The target is a MarR/EmrR family transcriptional regulator from Clostridium.

Target sequence: MDNKEKEIADKLLLALNQIRKIKFHPKHVDGITHAEMMLLVCIQKSLEVEEGGVKVSQLSKRLKIASPTVTQQINSMEKNGFVERSMDLNDRRVVRVHITEKGDELLKKAEKNFWKFIEGLIEYMGNEKSEKFAELLLDLADYMNKQHNQ

Starting minibinder sequence: MTKKELAKLIDELFDKQISAKSSDEAKILSFKAGTKIKEADPENKELNDVFFMNYWFMNFADKKNDLKLQKQIAKIFRLLVKIKFPDIFQ

Co-folded model of the target and the binder:
């Protein structure tokens, strides 16, 4: 191994070790769990086509998650004011879920925080470095996925 | 669950996302991946956080109906997991 290759290897090992040490904790948003946030996002998507509210049975079927689990998460979000239940006008045995104003504000805030982070990264690194970083990161990911899948 | 079994599960969960046939399917598979990791390793907050972020990125790509981007996201997050948790993938 020549001295240039050794120097590059040392830099790569240092960078990978620093990435390993970074504690990856998403910013907490208003006392909602990861599972609850993911379900809330799925409810929002479903409401785009189900104006009368989302059936709990439909959420469970689409997500392929047991109904008691979905129900427990909906119970928790209702207690915290992010969603509300109603009975279907045509069938009282059918429960429908809507996102409240509080739930909608939470989703908007989470999206705004995410894009603010991305914009801040690009502003810090500059357009050219950010674009090159994305290309190199994809190259590395492709290399590592080929090695693992074989 | 052993670390070997956990490593196999993690690879399967990313393989499924990479093989998704639609943007919505990739997002659902990433949500399901987060659920399965919480069941398999509930006390590993850092690992669960990584899978939550994978879902979040998948959700944004789904809003663009961009399956190609979602497959790239899954590849990147598999890489991240292997870098951050080398003890699982020994």
């Amino acid at each position: 191994m020549d001295n240039k290759e050794k120097e590059i290897a040392d830099k790569l090992l240092l960078a990978l070790n620093q990435i390993r040490k970074i504690k990856f904790h998403p910013k907490h948003v208003d006392g909602i769990t990861h599972a609850e946030m993911m379900l809330l996002v799925c409810i929002q998507k479903s409401l785009e086509v189900e104006e009368g509210g989302v059936k709990v049975s439909q959420l469970s079927k689409r997500l392929k998650i047991a109904s008691p689990t979905v129900t427990q998460q909906i119970n928790s979000m209702e207690k915290n004011g992010f969603v509300e239940r109603s009975m279907d006008l045509n069938d009282r045995r059918v429960v429908r879920v809507h996102i409240t104003e509080k739930g909608d504000e939470l989703l908007k805030k989470a999206e705004k925080n995410f894009w603010k982070f991305i914009e801040g990264l690009i502003e810090y690194m500059g357009n050219e470095k950010s674009e090159k970083f994305a290309e190199l990161l994809l190259d590395l990911a492709d290399y590592m996925n080929k090695q693992h899948n074989q | 669950m052993t670390k070997k079994e956990l490593a196999k599960l993690i690879d399967e969960l990313f393989d499924k996302q990479i093989s998704a046939k639609s943007s919505d399917e990739a997002k659902i598979l990433s949500f399901k991946a987060g659920t399965k990791i919480k069941e398999a390793d509930p006390e590993n907050k850092e690992l669960n956080d990584v899978f939550f972020m994978n879902y979040w990125f998948m959700n944004f790509a789904d809003k663009k109906n961009d399956l190609k981007l979602q497959k790239q996201i899954a590849k990147i997050f598999r890489l991240l997991v292997k870098i951050k948790f080398p003890d699982i993938f020994q």

All structures and binding effects described here come from computation rather than measurement.

## Mutant 1: D15L+Y55V

The starting binder is the first template. Its D15, in helix 1, has no steady target contact, while Y55, in helix 3, rests against target M38 and V41 and hydrogen-bonds to the M38 backbone. One would expect D15L+Y55V to bind more weakly than the template. L15 finds no lasting partner, and V55 keeps only its packing against M38. The missing ring is the likelier cause, although the substitutions are not tested separately.

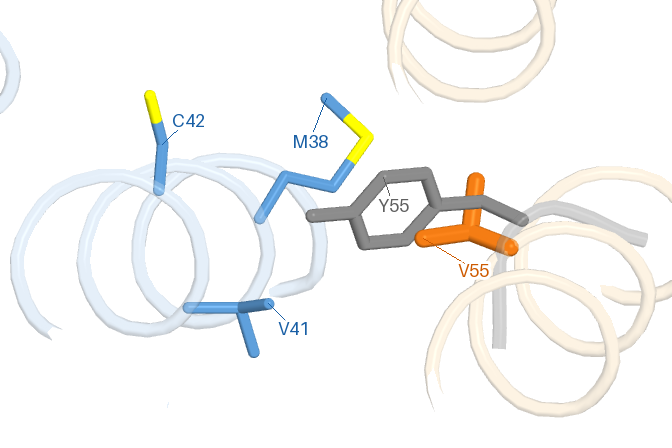
Y55V beside target M38, V41 and C42, with the old side chain in gray, the new one in orange and target residues in blue. Only one of the repeated predictions is pictured each time, with dashes for its possible hydrogen bonds; the description keeps to bonds found in a majority of the models.

## Mutant 2: Y55V+F60K

Y55V is now paired with a lysine in place of F60, which lies against target F114 and W115 from helix 3. In the prediction, this mutant looks like a far worse binder than the template, and no reliable complex emerges. Placing a charge against two aromatic side chains may compound the loss of packing at position 55.

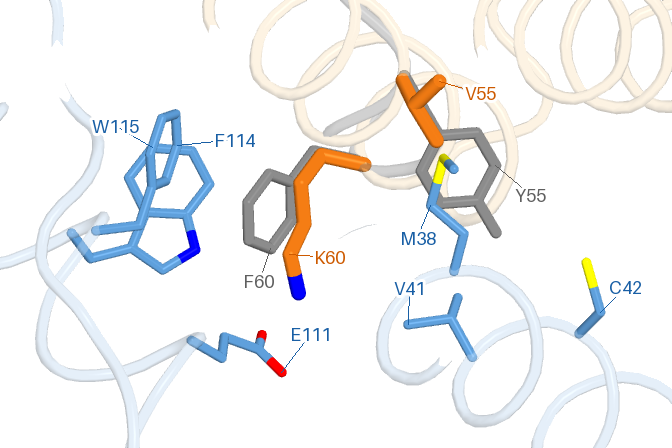
Y55V+F60K laid onto the template's pose, with target M38, V41, C42, E111, F114 and W115.

## Mutant 3: F52H

Binder F52, also in helix 3, nestles among target P26, H34, M37 and M38. According to the prediction, F52H binds far worse than the template. The mutant cannot be placed on the target with confidence. Histidine is smaller and more polar than phenylalanine, so this site, lined by proline and methionines, probably needs a larger nonpolar face.

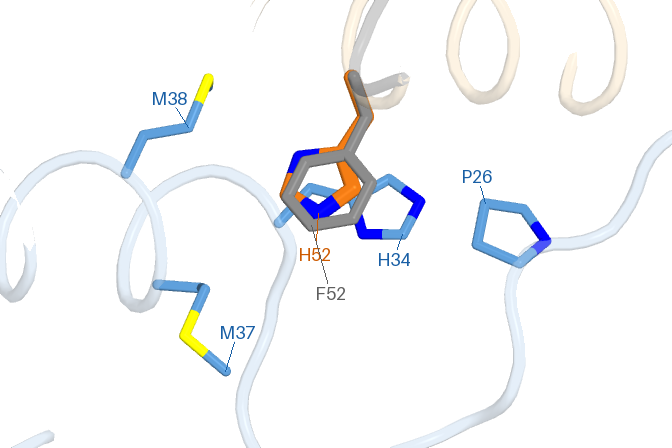
F52H superimposed on the template's pose, among target P26, H34, M37 and M38.

## Mutant 4: F52Y+F89R

The same F52 becomes tyrosine, while F89, a binder loop residue with no stable target contact, becomes arginine. F52Y+F89R should, by the prediction, bind about as well as the template, which is retained. Y52 touches target P26, H34 and M38, though not M37, and R89 stays out of the interface. Tyrosine preserves the six-membered ring, which may be why the site accepts its hydroxyl.

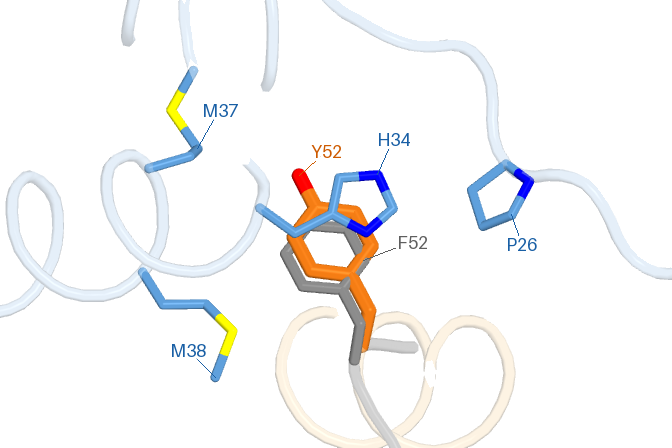
F52Y with target P26, H34, M37 and M38.

## Mutant 5: F57S+I83N

Binder F57, in helix 3, contacts target F114, and binder I83, in helix 4, meets target L16, I19 and R20. F57S+I83N is classified by the prediction as strongly affinity-reducing relative to the template. No trustworthy bound arrangement is found. Both substitutions put polar groups against largely hydrophobic surfaces, where shedding water earns little in return, and either or both could be responsible.

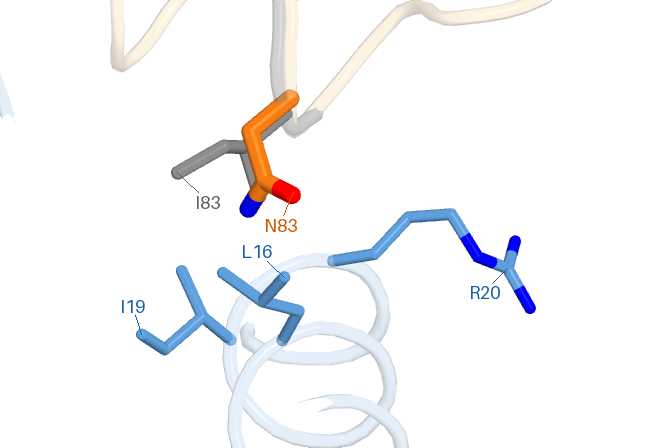
I83N laid onto the template's pose, near target L16, I19 and R20.

## Mutant 6: F52Y+N59F

F52Y returns alongside a phenylalanine in place of N59, a helix 3 residue touching target V41. Under F52Y+N59F, interaction with the target is predicted to be favored, and this mutant becomes the template. Y52 has the same neighbors as the original phenylalanine, and F59 lies against V41. Because F52Y makes little difference when paired with F89R, N59F is the more probable contributor: a nonpolar ring suits a valine better than an amide does.

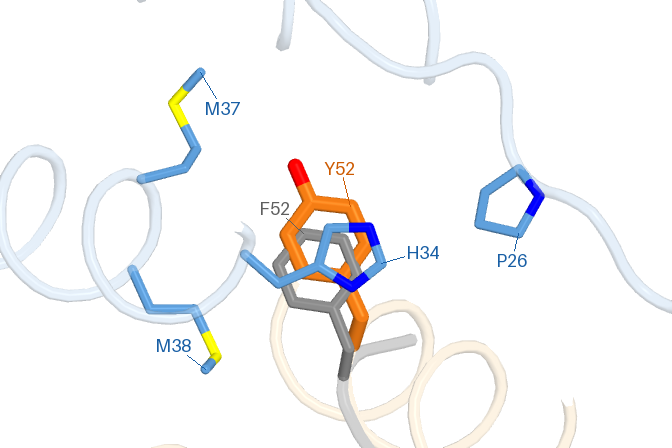
The F52Y substitution of this pair, surrounded by target P26, H34, M37 and M38.

## Mutant 7: M53F+F57L

In the template's helix 3, M53 spans target F24, P26 and F114, while F57 reaches target F114 and I118. One would expect M53F+F57L to bind more weakly than the template. F53 keeps F114 and picks up target F117 but gives up F24 and P26, and L57 no longer reaches I118. Both positions remain hydrophobic, so shape seems to matter, with a flexible methionine perhaps bridging the target's loop and helix in a way a rigid ring cannot.

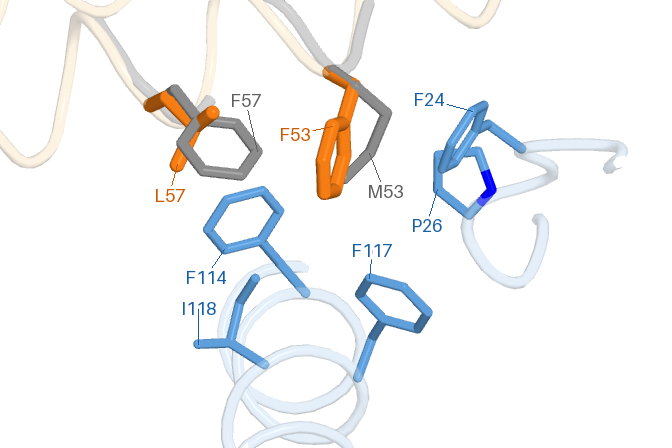
M53F+F57L with target F24, P26, F114, F117 and I118.

## Mutant 8: K32W

Binder K32, in helix 2, only grazes target L63 and K64. As modelled, K32W looks like neither a better nor a worse binder than the template, and it is not kept. The tryptophan brushes the same residues just as lightly. Extra hydrophobic bulk presumably earns nothing unless it settles against the target.

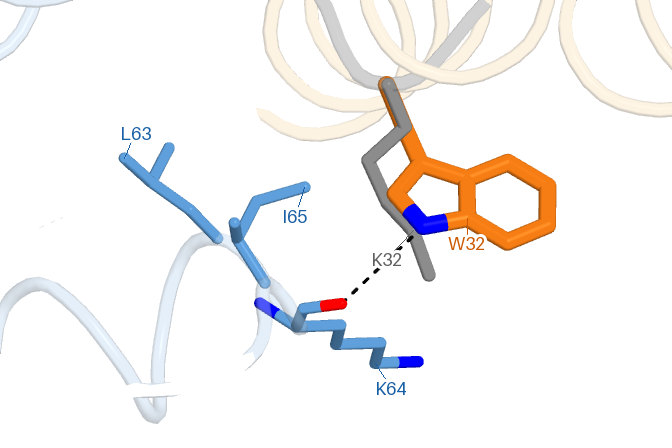
K32W near target L63, K64 and I65.

## Mutant 9: K84F

From helix 4, binder K84 hydrogen-bonds to the backbone of target I22. According to the prediction, K84F binds much like the template, which stays unchanged. F84 exchanges that bond for packing against target I19 and R20, while binder I83 loses its own contact with I19. The gains and losses appear to cancel.

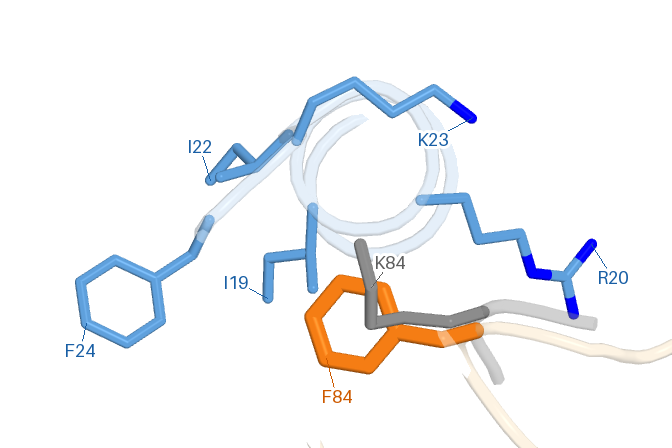
K84F beside target I19, R20, I22, K23 and F24.

## Mutant 10: Y52L+K75R

Binder Y52 sits among target P26, H34, M37 and M38, and K75, in binder helix 4, leans on target N145. Y52L+K75R is expected to bind less tightly than the template. L52 loses M37, and R75 only skims target A141, D142 and N145. Leucine may fill the site less fully than a six-membered ring, but the looser arginine could also contribute.

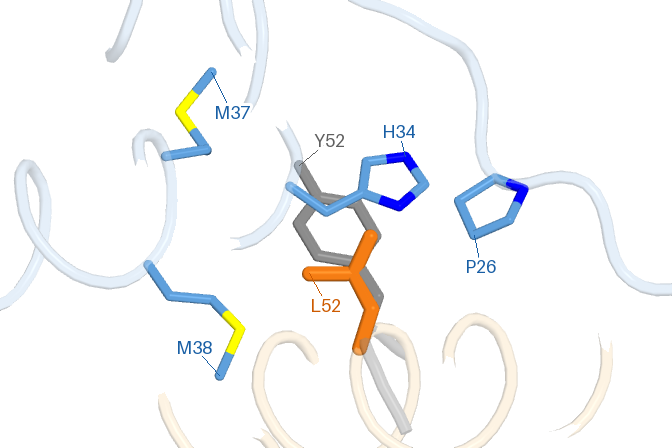
Y52L among target P26, H34, M37 and M38.

## Mutant 11: D11S+D49Q

Binder D11, in helix 1, lightly touches target H148, while D49, in binder helix 3, lies against target F24 and P26. The computed classification of D11S+D49Q is affinity-reducing relative to the template. S11 has no persistent contact, and Q49 makes only glancing ones with target F24, H25, P26 and H34. The shorter aspartate may fit this target loop better, though the pair also removes two negative charges and the effects cannot be separated.

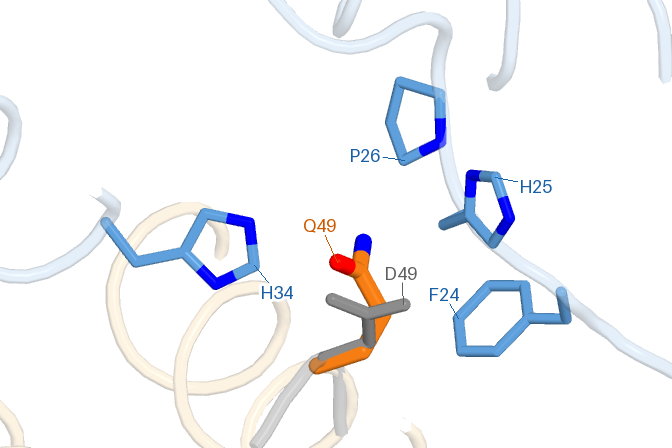
D49Q with target F24, H25, P26 and H34.

## Mutant 12: K32Q+I76V

Binder K32 is in marginal contact with target L63 and K64, and I76, in binder helix 4, presses on target L137 and L138. Under K32Q+I76V, binding is predicted to be favored over that of the template, and both substitutions are carried forward. Q32 hydrogen-bonds to the L63 backbone, while V76 keeps L137 and trades L138 for target A141. The gain could come from the new bond, from a closer fit of the smaller valine, or from both.

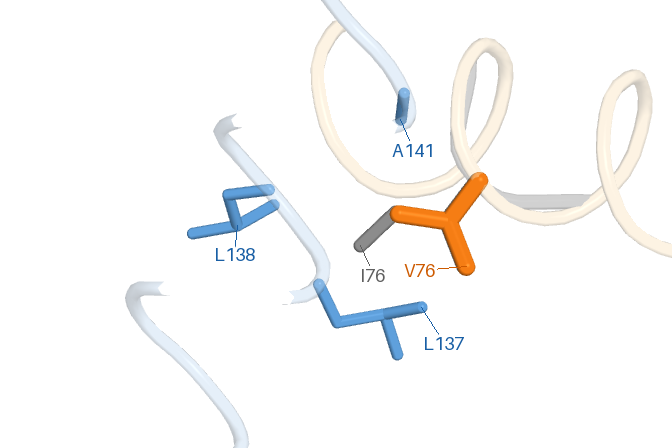
I76V beside target L137, L138 and A141.

## Mutant 13: D11L+W56K

In this template, D11 rests on target H148, and W56, in helix 3, stretches across target M37, V41, A110, E111 and F114. One would expect D11L+W56K to bind far more weakly than the template. The prediction yields no dependable pose. W56K is the stronger suspect, though it is not isolated, because a slender, charged lysine can hardly replace a broad ring lying between two target helices.

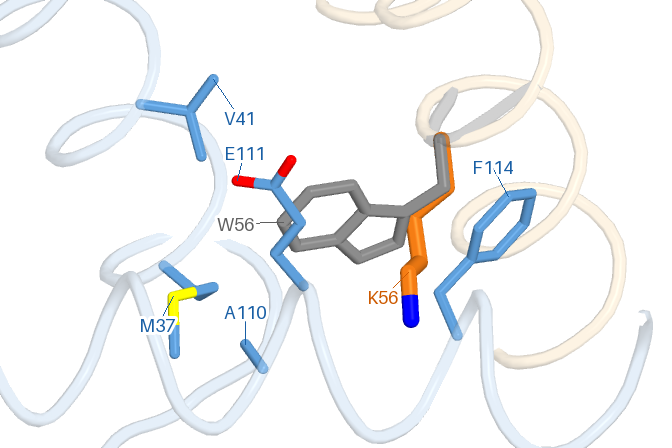
W56K superimposed on the template's pose, with target M37, V41, A110, E111 and F114.

## Mutant 14: Y55F

Binder Y55 still contacts target M38 and V41, but its original backbone hydrogen bond is absent in the current template. In the model, Y55F looks like a better binder, and it becomes the template. F55 retains both neighbors and adds target C42. Since only the hydroxyl is removed, a reasonable inference is that an unpaired polar group hinders the ring from settling into this nonpolar patch.

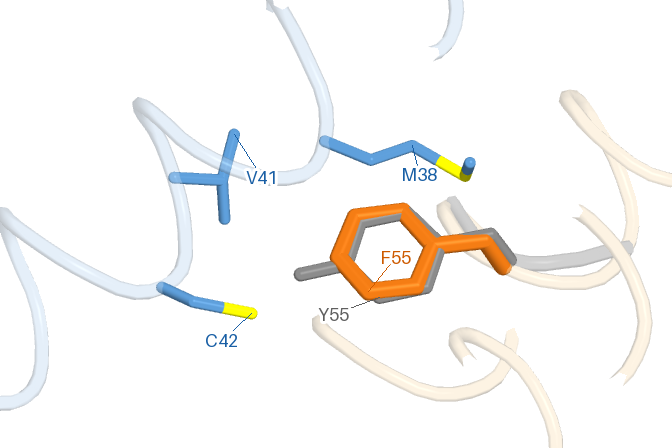
Y55F with target M38, V41 and C42.

## Mutant 15: I18H+Q32M

Binder I18, in helix 1, scarcely reaches target N145, whereas binder Q32 lies against target L63 and bonds to its backbone. I18H+Q32M should, by the computation, bind less tightly than the template. H18 has no steady contact, and M32 shifts to target K64, its side chain unable to donate the hydrogen bond. Binder K75 and R78 also lose N145, and binder D11 loses target H148, so the cost may arise at either substituted site.

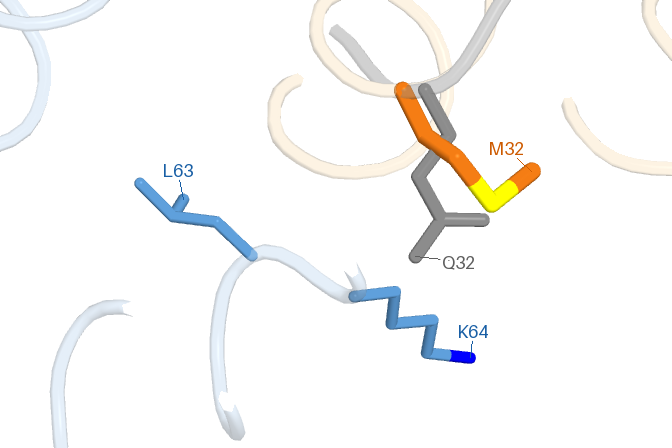
Q32M beside target L63 and K64.

## Mutant 16: K27Q+F60A

Binder K27, in helix 2, just brushes target K45, while binder F60 covers target E111, F114 and W115. The prediction classifies K27Q+F60A as affinity-enhancing, and it replaces the template. Q27 lightly touches target V41, C42, K45 and R62, and A60 still meets F114 and W115. Salt bridges appear from binder D24 to target K45 and from binder K63 to target E111. Removing a positive charge near K45 and R62 may ease repulsion, and removing the ring may open access to E111, but neither substitution can be credited alone.

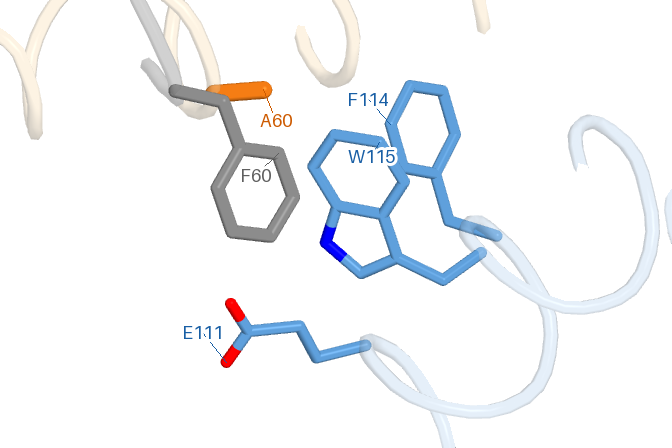
F60A with target E111, F114 and W115.

## Mutant 17: F55A

The ring of binder F55 lies across target M38, V41 and C42. Under F55A, interaction with the target is predicted to be disfavored relative to the template. A55 reaches only M38, and nearby contacts rearrange, with binder W56 losing target V41 and binder F31 moving from target L39 and I65 to V41. As with valine at this position, a small side chain apparently leaves too much of the patch uncovered.

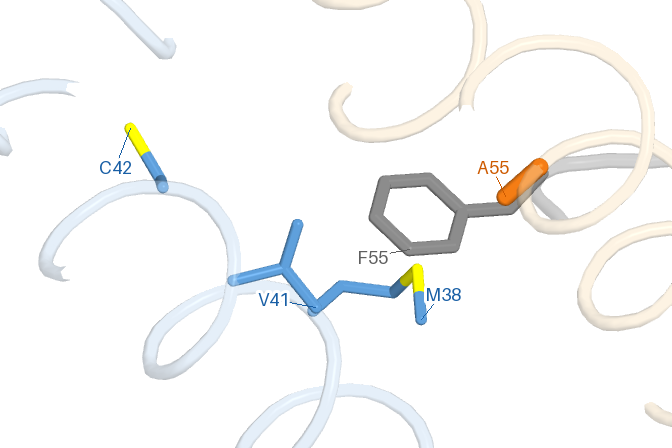
F55A beside target M38, V41 and C42.

## Mutant 18: L79K

Binder L79, in helix 4, fits against target L140, A141 and M144. One would expect L79K to bind more weakly than the template. K79 touches target M144 and N145 and hydrogen-bonds to the M144 backbone, but it leaves L140 and A141, and binder K75 loses its salt bridge to target D142. The new bond probably does not repay the lost hydrophobic packing and charge pairing.

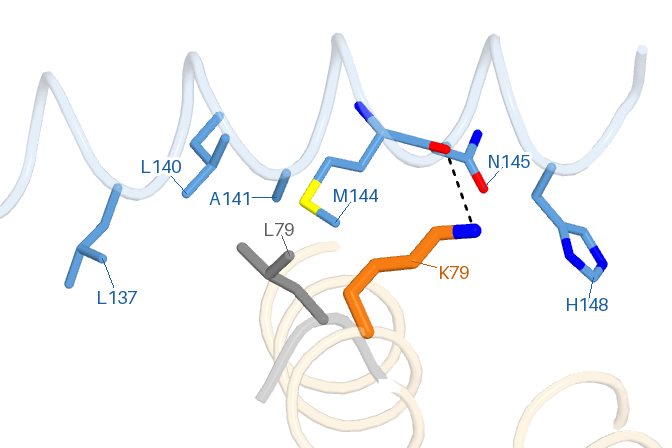
L79K with target L137, L140, A141, M144, N145 and H148.

## What the target asks of a binder

The best design overall is mutant 16, which carries K27Q+K32Q+F52Y+Y55F+N59F+F60A+I76V and is predicted to bind far better than the starting design.

Final sequence: MTKKELAKLIDELFDKQISAKSSDEAQILSFQAGTKIKEADPENKELNDVFYMNFWFMFAADKKNDLKLQKQIAKVFRLLVKIKFPDIFQ

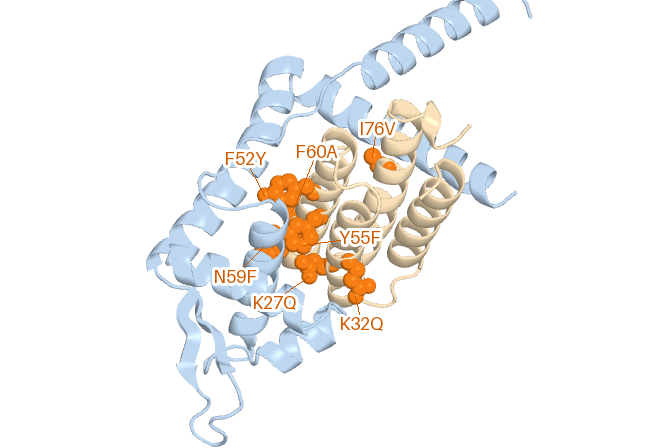
The whole final complex, with the target in pale blue, the binder in pale orange and side chains that differ from the start as orange spheres.

The predictions favor a hydrophobic center on binder helix 3: phenylalanine or tyrosine at 52, phenylalanine at 55 and probably 59, and tryptophan at 56, together covering target M37, M38, V41 and C42. Binder M53 and F57 extend this surface over target F114, while alanine suffices at 60. On helix 4, they favor aliphatic side chains, with V76 and L79 against the target helix bearing A141, and I83 against target L16 and I19.

Around this center, the favored designs have neutral glutamines at binder positions 27 and 32, the first near the target's positive K45 and R62 and the second bonded to the backbone of target L63. They also keep binder D49 against the target loop, and binder D24, D62, K63 and K75 opposite complementary charges. The changes to avoid, as predicted, are shrinking the rings at 52 and 55 and putting charged or strongly polar side chains into the hydrophobic contacts.